This site on the endolytic peptidoglycan transglycosylase RlpA of Alphaproteobacteria posed a problem of mixed chemistry. It consisted mostly of loops, in which exposed backbone and charged side chains lay among aromatic rings. A binder had to replace the water around the polar groups while also fitting against the rings. All structures and binding effects described here were computed, not measured in a laboratory.

Target sequence: MNRICGVMTILALTTAPALAHHASRHSSRHASHDASHDASRHAEASQGFTANASFYGGGPRRYEPNSHTANGELFNMWDMTAAHRTLPMGTRLRLTYAGRSVVVRINDRGPAAWTGRSLDVSRGAATQLGLIERGTGQVRVEVIGKS

Starting nanobody: QVQLQESGGGLVMTGGSLRLSCAVSGRTLSTLITAWFRQAPGKEREFVSGMASTGGSTYSADSVKDRFTISRDKTKNTVYLQMNSLKPEDTAVYYCAAAEGRAYVRLDDEDEYDYWGQGTQVTVSS

Folding the sequences together gives this model.
């Protein structure tokens, strides 16, 4: 069984606010084993993977309530940044979507595991990738270092 | 370990006021989003009011936004819900909830919250 979490989540841009089968929450318990290891060693996580990604920035205050990201920086949606549950802060990623690429820096945490996403990018990064209209997509991720 | 303890519930007459407290231990409030939820008998739990970890933003459900105010005291690491002009339909168990702060996190979605208190009963009588 090689079910890897590479599925992307839909952002508010979809008119289907209804993950109607967003079935109340089986997934809330996901914070378990695999966050455990060497994810803190960026050099060891150099190989590519696919992430189910969406974006944030410019949405309703109730969904974007904090002025700062999890690493303590002021959030600026036009910076090339991203959120991930476990990659070290400062990790740089090359993201590829539909033939376009950008480099982002991890400065935030999330998205929550129950969403089915493993990466959220700033609106600026999503704009460069061409992800805005779909709101979500499968993004190829390559760890390229730290800056 | 983050722990939440509510207090301040009780019986109050329609039109009255009550202030709920939620003492938070294990983490400072500057790193947590916090919110109040409530559950009336026979109903699903619903969002009442929430507060950002940074920046001071708050958000309240439309049904209470003109009557209830969330606030906090960082010195006491305590979150409050001031409830004014109470109505019988405000009768419920009120829960305090918290989660790690980050730029995208849905204040009004109970699934975002990892830490929950035991609840305190508020009863508004006619």
């Amino acid at each position: 069984m090689n079910r890897i979490c590479g599925v992307m989540t839909i952002l508010a841009l979809t008119t289907a606010p209804a993950l109607a089968h967003h079935a109340s929450r089986h997934s809330s318990r996901h914070a378990s084993h695999d966050a455990s290891h060497d994810a803190s060693r960026h050099a060891e996580a150099s190989q590519g993977f696919t992430a189910n990604a969406s974006f944030y920035g410019g949405g309703p205050r109730r969904y974007e309530p904090n002025s700062h990201t999890a690493n303590g920086e002021l959030f600026n949606m036009w910076d090339m940044t991203a959120a991930h549950r476990t990659l070290p802060m400062g990790t740089r990623l090359r993201l590829t979507y539909a033939g376009r690429s950008v480099v982002v820096r991890i400065n935030d945490r999330g998205p929550a595991a129950w969403t089915g996403r493993s990466l959220d990018v700033s609106r600026g990064a999503a704009t460069q990738l061409g992800l805005i209209e779909r709101g979500t997509g499968q993004v190829r991720v390559e760890v390229i270092g730290k800056s | 370990q983050v722990q939440l303890q509510e207090s301040g519930g009780g019986l109050v007459m329609t039109g009255g006021s009550l202030r709920l407290s939620c003492a938070v231990s294990g983490r400072t409030l500057s790193t947590l989003i916090t919110a109040w939820f409530r559950q009336a008998p026979g109903k699903e739990r619903e969002f009442v009011s929430g507060m950002a970890s940074t920046g001071g933003s708050t958000y309240s459900a439309d049904s209470v936004k003109d009557r209830f105010t969330i606030s906090r005291d960082k010195t006491k690491n305590t979150v409050y819900l001031q409830m004014n002009s109470l109505k019988p339909e405000d009768t419920a168990v009120y829960y305090c909830a918290a989660a790690e702060g980050r730029a995208y996190v849905r204040l009004d979605d109970e699934d975002e919250y990892d830490y929950w208190g035991q609840g305190t009963q508020v009863t508004v009588s006619s």

Residues are numbered sequentially along each chain. The nanobody approached mainly through two loops: CDR2 lay along target residues 61 to 68, while CDR3 reached from target R62 and Y63 to Y56 and W114. Each mutant was built on, and compared with, the best design so far, called the working design.

## Mutant 1: A103V+Y104S

Benchmarked against the starting design, A103V+Y104S ranked far lower for predicted binding. Binder A103 had nestled against target Y56, T69 and F75, its backbone hydrogen-bonded to target D108, while binder Y104 lay against target Y56, Y63 and E64. The mutant could not be placed reliably. Valine may have crowded a tight space, or serine may have left the target's rings uncovered.

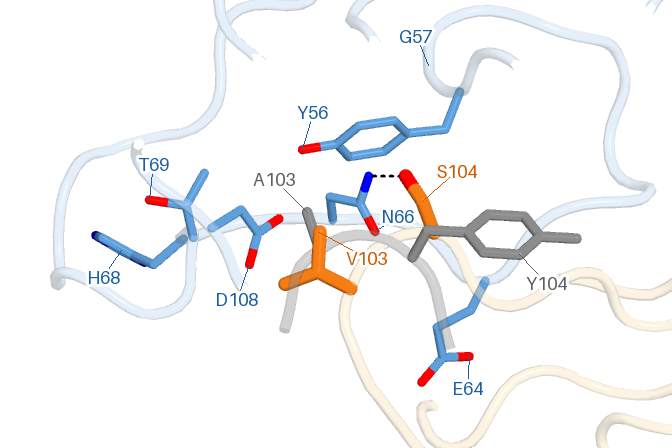
A103V+Y104S near target Y56, E64, T69 and D108, with old side chains gray, new ones orange and target residues blue. Throughout, dashed lines are the polar contacts of just the one model drawn; the discussion ignores those that don't recur across predictions.

## Mutant 2: R106F+D111S

The R106F+D111S change seemed to hurt predicted binding severely. Binder R106 had rested on target Y63, and binder D111 on target W114. No dependable complex emerged. Phenylalanine might have been expected to suit a tyrosine, but it lacks arginine's flexibility and charge, and the effect of shortening D111 could not be separated.

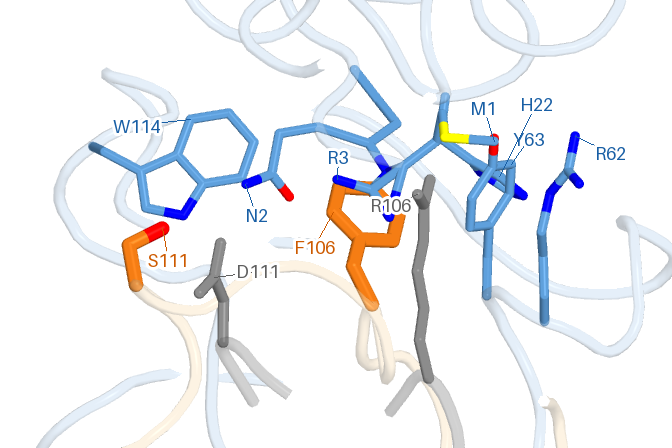
R106F+D111S near target R62, Y63 and W114.

## Mutant 3: I33R+Y59F+E110R

When I33R+Y59F+E110R was modeled, it appeared to impair binding greatly. Binder I33, in CDR1, had only grazed target N66, binder Y59 had leaned on target R62, and binder E110 had no lasting contact. The mutant's position was uncertain. Besides removing a hydroxyl, it added considerable positive charge, plausibly unwelcome at an arginine-rich site.

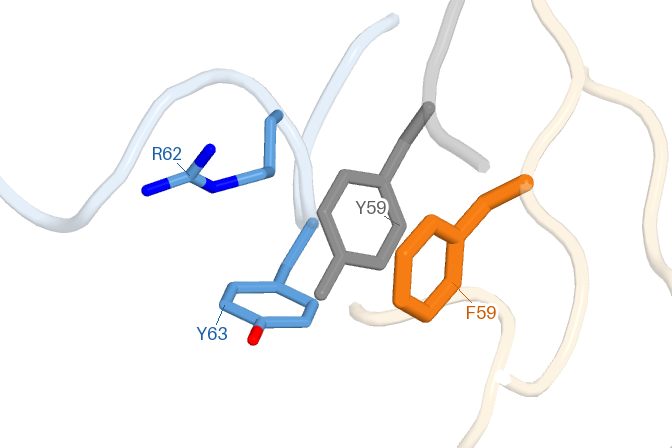
Y59F beside target R62 and Y63.

## Mutant 4: S57P+E112D

The computed binding call for S57P+E112D was a loss. Binder D112 gained a hydrogen bond to target W114, but P57 gave up serine's contact with target R61 and only brushed target P65. Nearby, binder T54 lost three hydrogen bonds to target N66 and S67, although binder I33 settled against N66. Proline's constrained backbone may have disturbed CDR2.

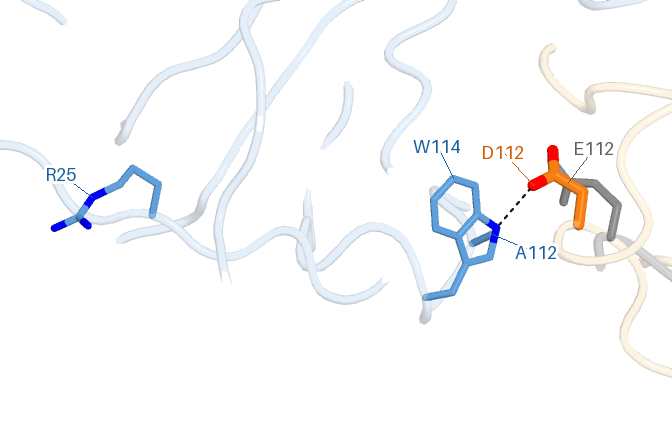
E112D near target A112 and W114.

## Mutant 5: S53A+V105F+D109T

Carrying S53A+V105F+D109T, the nanobody was predicted to bind more strongly, and it became the working design. Binder A53 gave up serine's side-chain hydrogen bond to target N66 but kept the backbone one. Binder F105, like valine, paired its backbone with target Y63 and covered target P65, and binder T109 met target W114 more fully than aspartate had. Binder I33 also closed against N66, and binder R106 gained a hydrogen bond to Y63.

An aromatic ring is a good partner for proline, and threonine is cheaper to bury than aspartate. Either might have helped, but no substitution was tested alone.

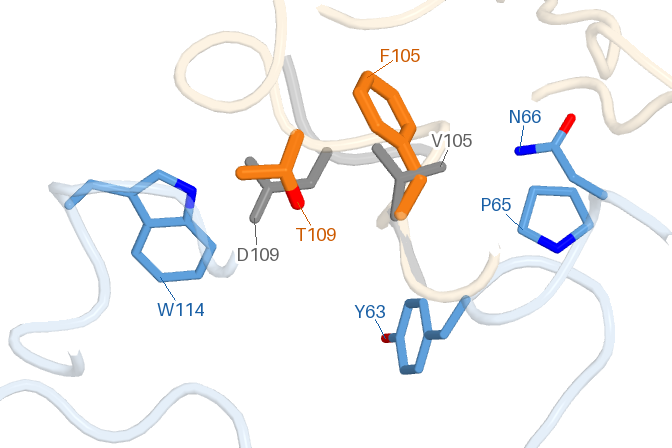
V105F+D109T near target Y63, P65 and W114.

## Mutant 6: A52H+R102N

A52H+R102N had a large predicted consequence for complex formation: a loss. Binder A52 had fitted against target P65 and N66, while binder R102 bonded to N66 through its backbone and lay along target R109 and G110. No convincing arrangement was found. Histidine may have been too bulky, or asparagine too short to cover arginine's surface.

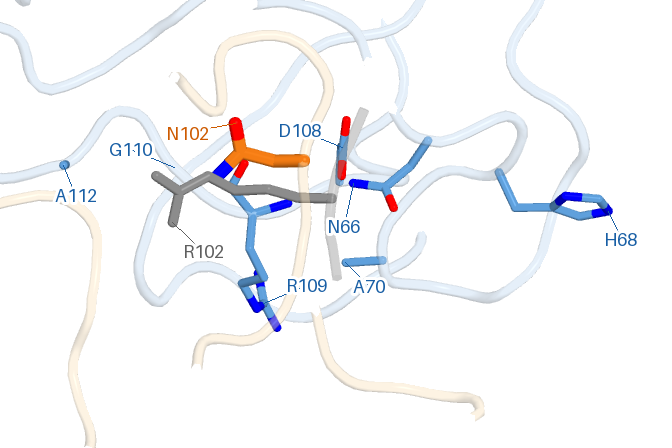
R102N, overlaid on the earlier design's pose, near target N66, R109 and G110.

## Mutant 7: T54P+S57N

Set against the working design, T54P+S57N ranked far lower for computed binding. Binder T54 had hydrogen-bonded to target N66, S67 and H68 using both backbone and hydroxyl. Proline, which has neither an amide hydrogen nor a hydroxyl, only touched H68. Binder S57 had by then been bonding to target R61 and the backbone of P65, whereas asparagine scarcely reached P65. The binder shifted, probably because CDR2 had lost these attachments.

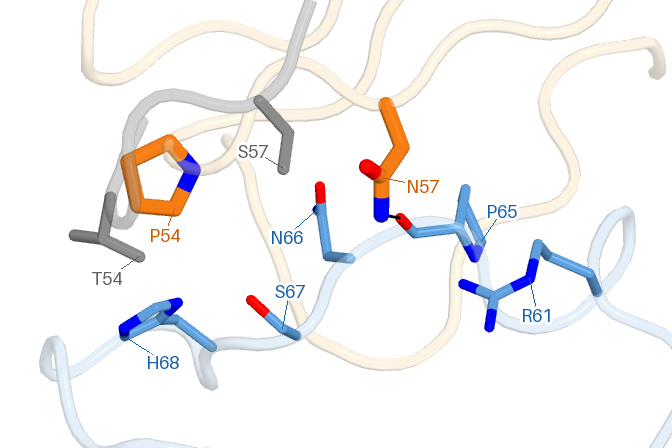
T54P+S57N along target R61 and P65 through H68.

## Mutant 8: A52K+T54I

The A52K+T54I change seemed, in the model, to hurt badly. Binder K52 kept alanine's contacts and added a hydrogen bond to the backbone of target P65, and binder E112 gained one to target W114. Binder I54, however, still touched target H68 but made none of threonine's hydrogen bonds. Isoleucine is branched like threonine, which suggested that shape could not replace the hydroxyl, though lysine's bulk may also have contributed.

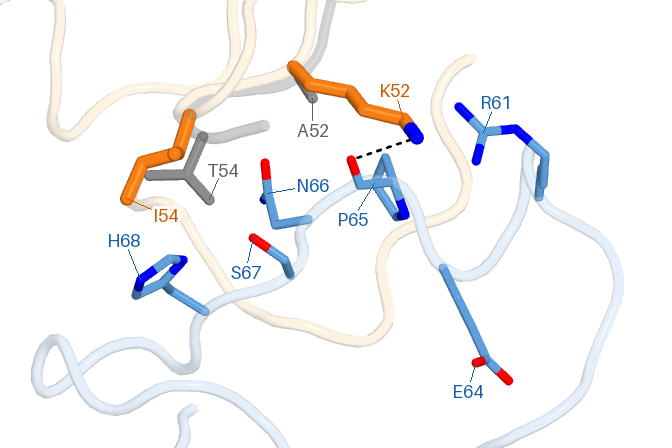
T54I+A52K along target P65, N66, S67 and H68.

## Mutant 9: T54D+R102K+L107V

Modeling T54D+R102K+L107V indicated greatly impaired binding. Besides altering binder T54 and R102, it shortened binder L107, which had paired its backbone with target R62 and rested on target P65. The complex was too uncertain to interpret. Lysine preserved the positive charge at position 102, but that did not rescue this combination.

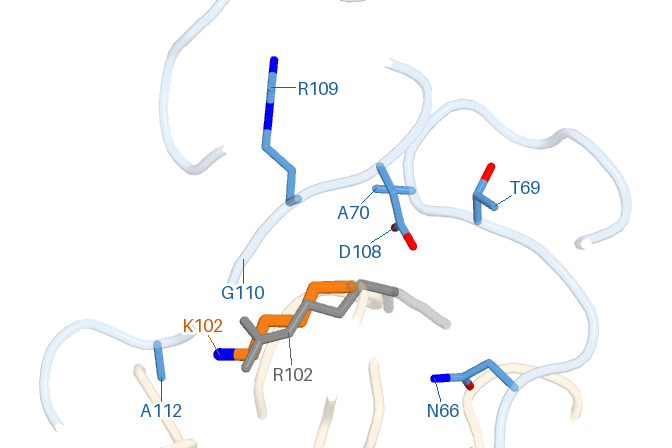
R102K, overlaid on the earlier design's pose, near target N66, D108, R109 and G110.

## Mutant 10: A53D+R102L

For A53D+R102L, the predicted call was a heavy loss. Both original residues had made backbone hydrogen bonds to target N66, and the mutant found no reliable position. Aspartate may have brought a charge into a confined space, while leucine lacked the reach and flat guanidinium group of binder R102.

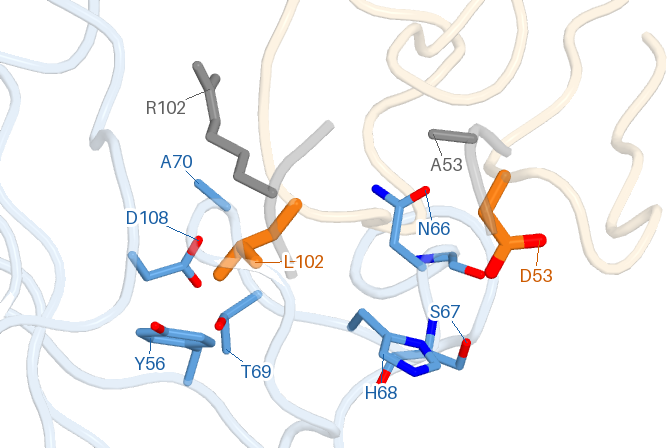
R102L+A53D, overlaid on the earlier design's pose, near target P65, N66 and D108.

## Mutant 11: I33S+Y104K+L107W

With I33S+Y104K+L107W, the nanobody was expected to bind far more weakly. New polar contacts did appear: binder S33 bonded to target N66, binder E112 to target W114, and binder K104 to the backbone of target F55, with a salt bridge to target D120. Yet K104 left target Y63 and approached the like charge of target R117. Binder W107 still touched target P65 but lost the backbone pairing with target R62, and binder R106 lost its bond to Y63. The new bonds apparently could not repay this loosening of CDR3.

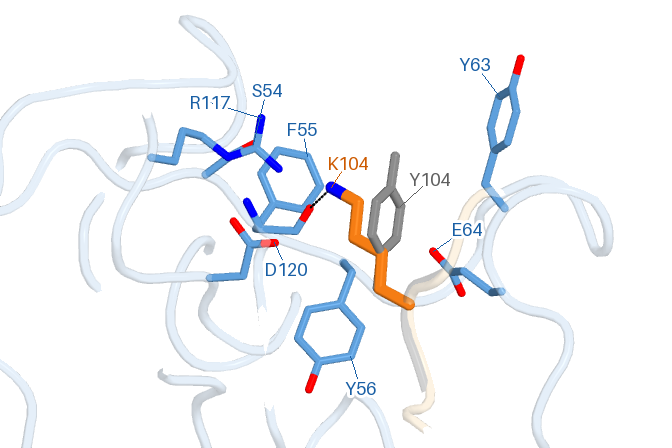
Y104K among target F55, Y56, Y63, R117 and D120.

## Mutant 12: T54L+R102H

The computed consequence of T54L+R102H was a severe loss. Leucine removed the hydroxyl that binder T54 offered to target S67 and H68, and histidine shortened the side chain lying along target R109 and G110. With no trustworthy structure, neither could be singled out.

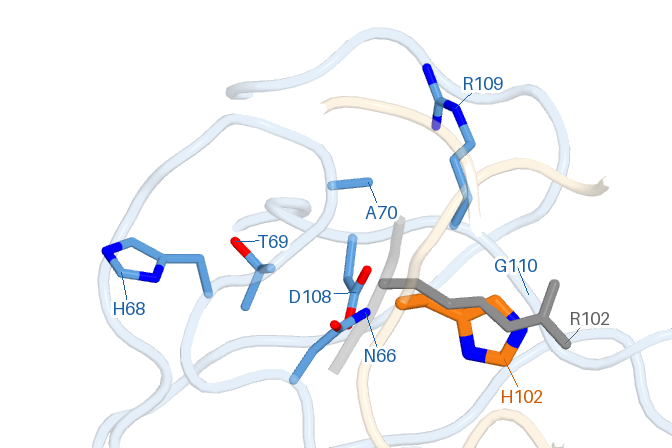
R102H near target N66, D108, R109 and G110.

## Mutant 13: S57T+T109E

Compared with the working design, S57T+T109E ranked higher for predicted binding and took its place. Binder T57 preserved serine's contacts and hydrogen bonds with target R61 and P65, and binder E109 rested on target W114 as threonine had. These unchanged contacts did not explain the gain. Threonine may have steadied the loop while keeping a hydroxyl, or glutamate may have complemented the site's positive charge.

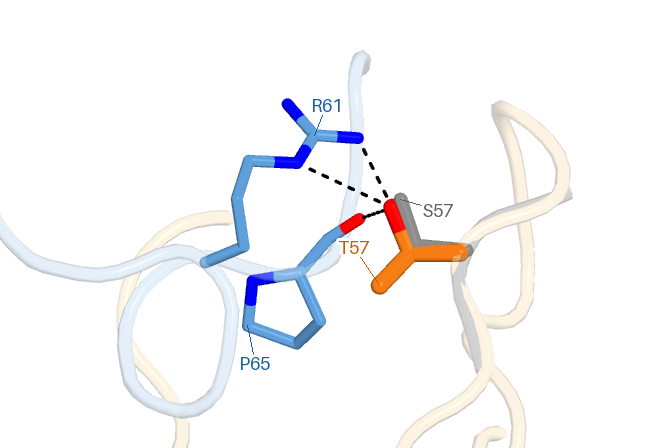
S57T beside target R61 and P65, with the old binder overlaid on the new pose.

## Mutant 14: Y104W+R106S+E112F

The Y104W+R106S+E112F change seemed very harmful to modeled binding. Binder Y104 had lain against target Y56 and Y63, binder R106 now spanned target Y63 and W114, and binder E112 adjoined W114. The mutant had no well-defined pose. The added aromatic bulk may have fitted poorly, and serine was probably too short to bridge two rings.

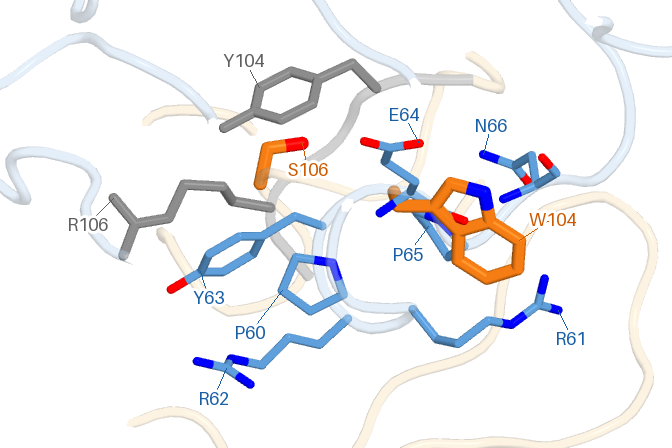
Y104W+R106S, overlaid on the earlier design's pose, near target R62, Y63 and E64.

## Mutant 15: R106M+L107N

In the model, R106M+L107N appeared to impair binding sharply, and the nanobody could not be positioned with confidence. Methionine kept much of binder R106's length but lacked its charged tip, a favorable partner for rings such as target Y63 and W114. Asparagine put a polar group where binder L107 had covered target R62 and P65. Either could have been responsible.

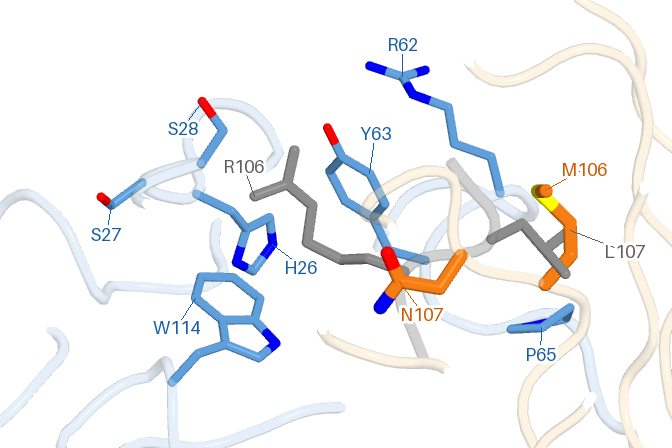
R106M+L107N, overlaid on the earlier design's pose, near target R62, Y63, P65 and W114.

## Mutant 16: T54D+A103S

The predicted call for T54D+A103S was a large loss. Binder S103 kept alanine's contacts with target Y56, F75 and D108 and also touched T69, while binder Y59 gained a hydrogen bond to target R62. Binder D54, in contrast, lost all of threonine's hydrogen bonds and merely skimmed target N66 and S67. This pointed to position 54, where a carboxylate could not stand in for a hydrogen-donating hydroxyl.

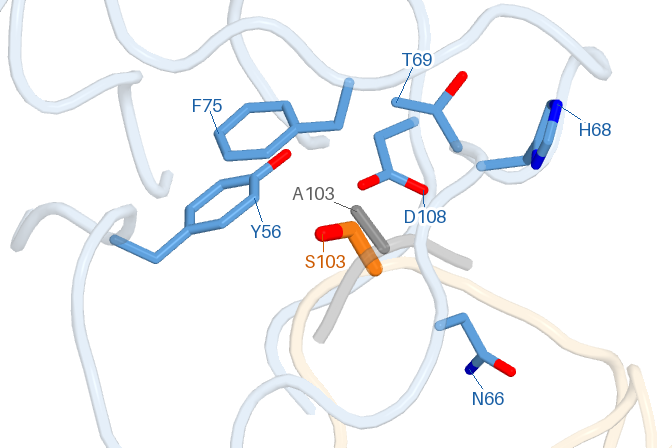
A103S near target Y56, T69, F75 and D108.

## The final design and its target

Mutant 13 was the best overall. It differed from the start by S53A+S57T+V105F+D109E, had a confidently modeled interface, and was predicted to bind far better than the starting nanobody.

Final nanobody: QVQLQESGGGLVMTGGSLRLSCAVSGRTLSTLITAWFRQAPGKEREFVSGMAATGGTTYSADSVKDRFTISRDKTKNTVYLQMNSLKPEDTAVYYCAAAEGRAYFRLDEEDEYDYWGQGTQVTVSS

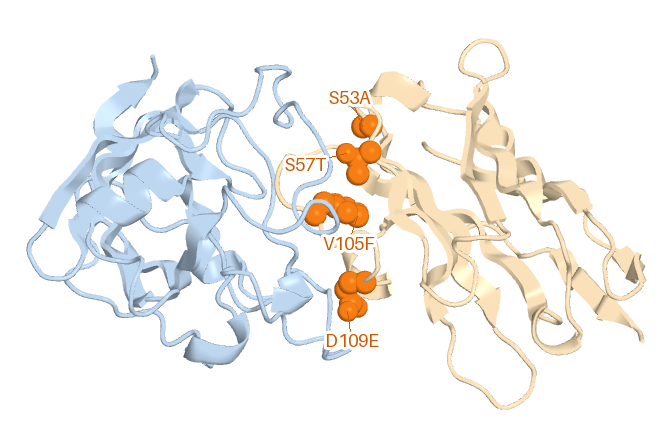
The final complex, with the target pale blue, the binder pale orange and side chains differing from the start as orange spheres.

The predictions favored a binder that followed the target's loop from R61 to H68 with hydrogen bonds. In CDR2, this meant alanines at 52 and 53, threonine at 54 and a small hydroxyl-bearing residue at 57. In CDR3, it meant backbone pairing from F105 and L107 to target Y63 and R62, with both side chains covering target P65.

Around that core, the favored binder kept a small residue at 103, tyrosine at 104 against target Y56 and Y63, long arginines at 102 and 106, and acidic residues at 109, 111 and 112 beside target W114. The predictions argued against replacing T54 or R102, putting proline or bulky residues in CDR2, or trading backbone pairing for new side-chain bonds. Because substitutions always came in groups, these preferences remained inferences about the individual positions.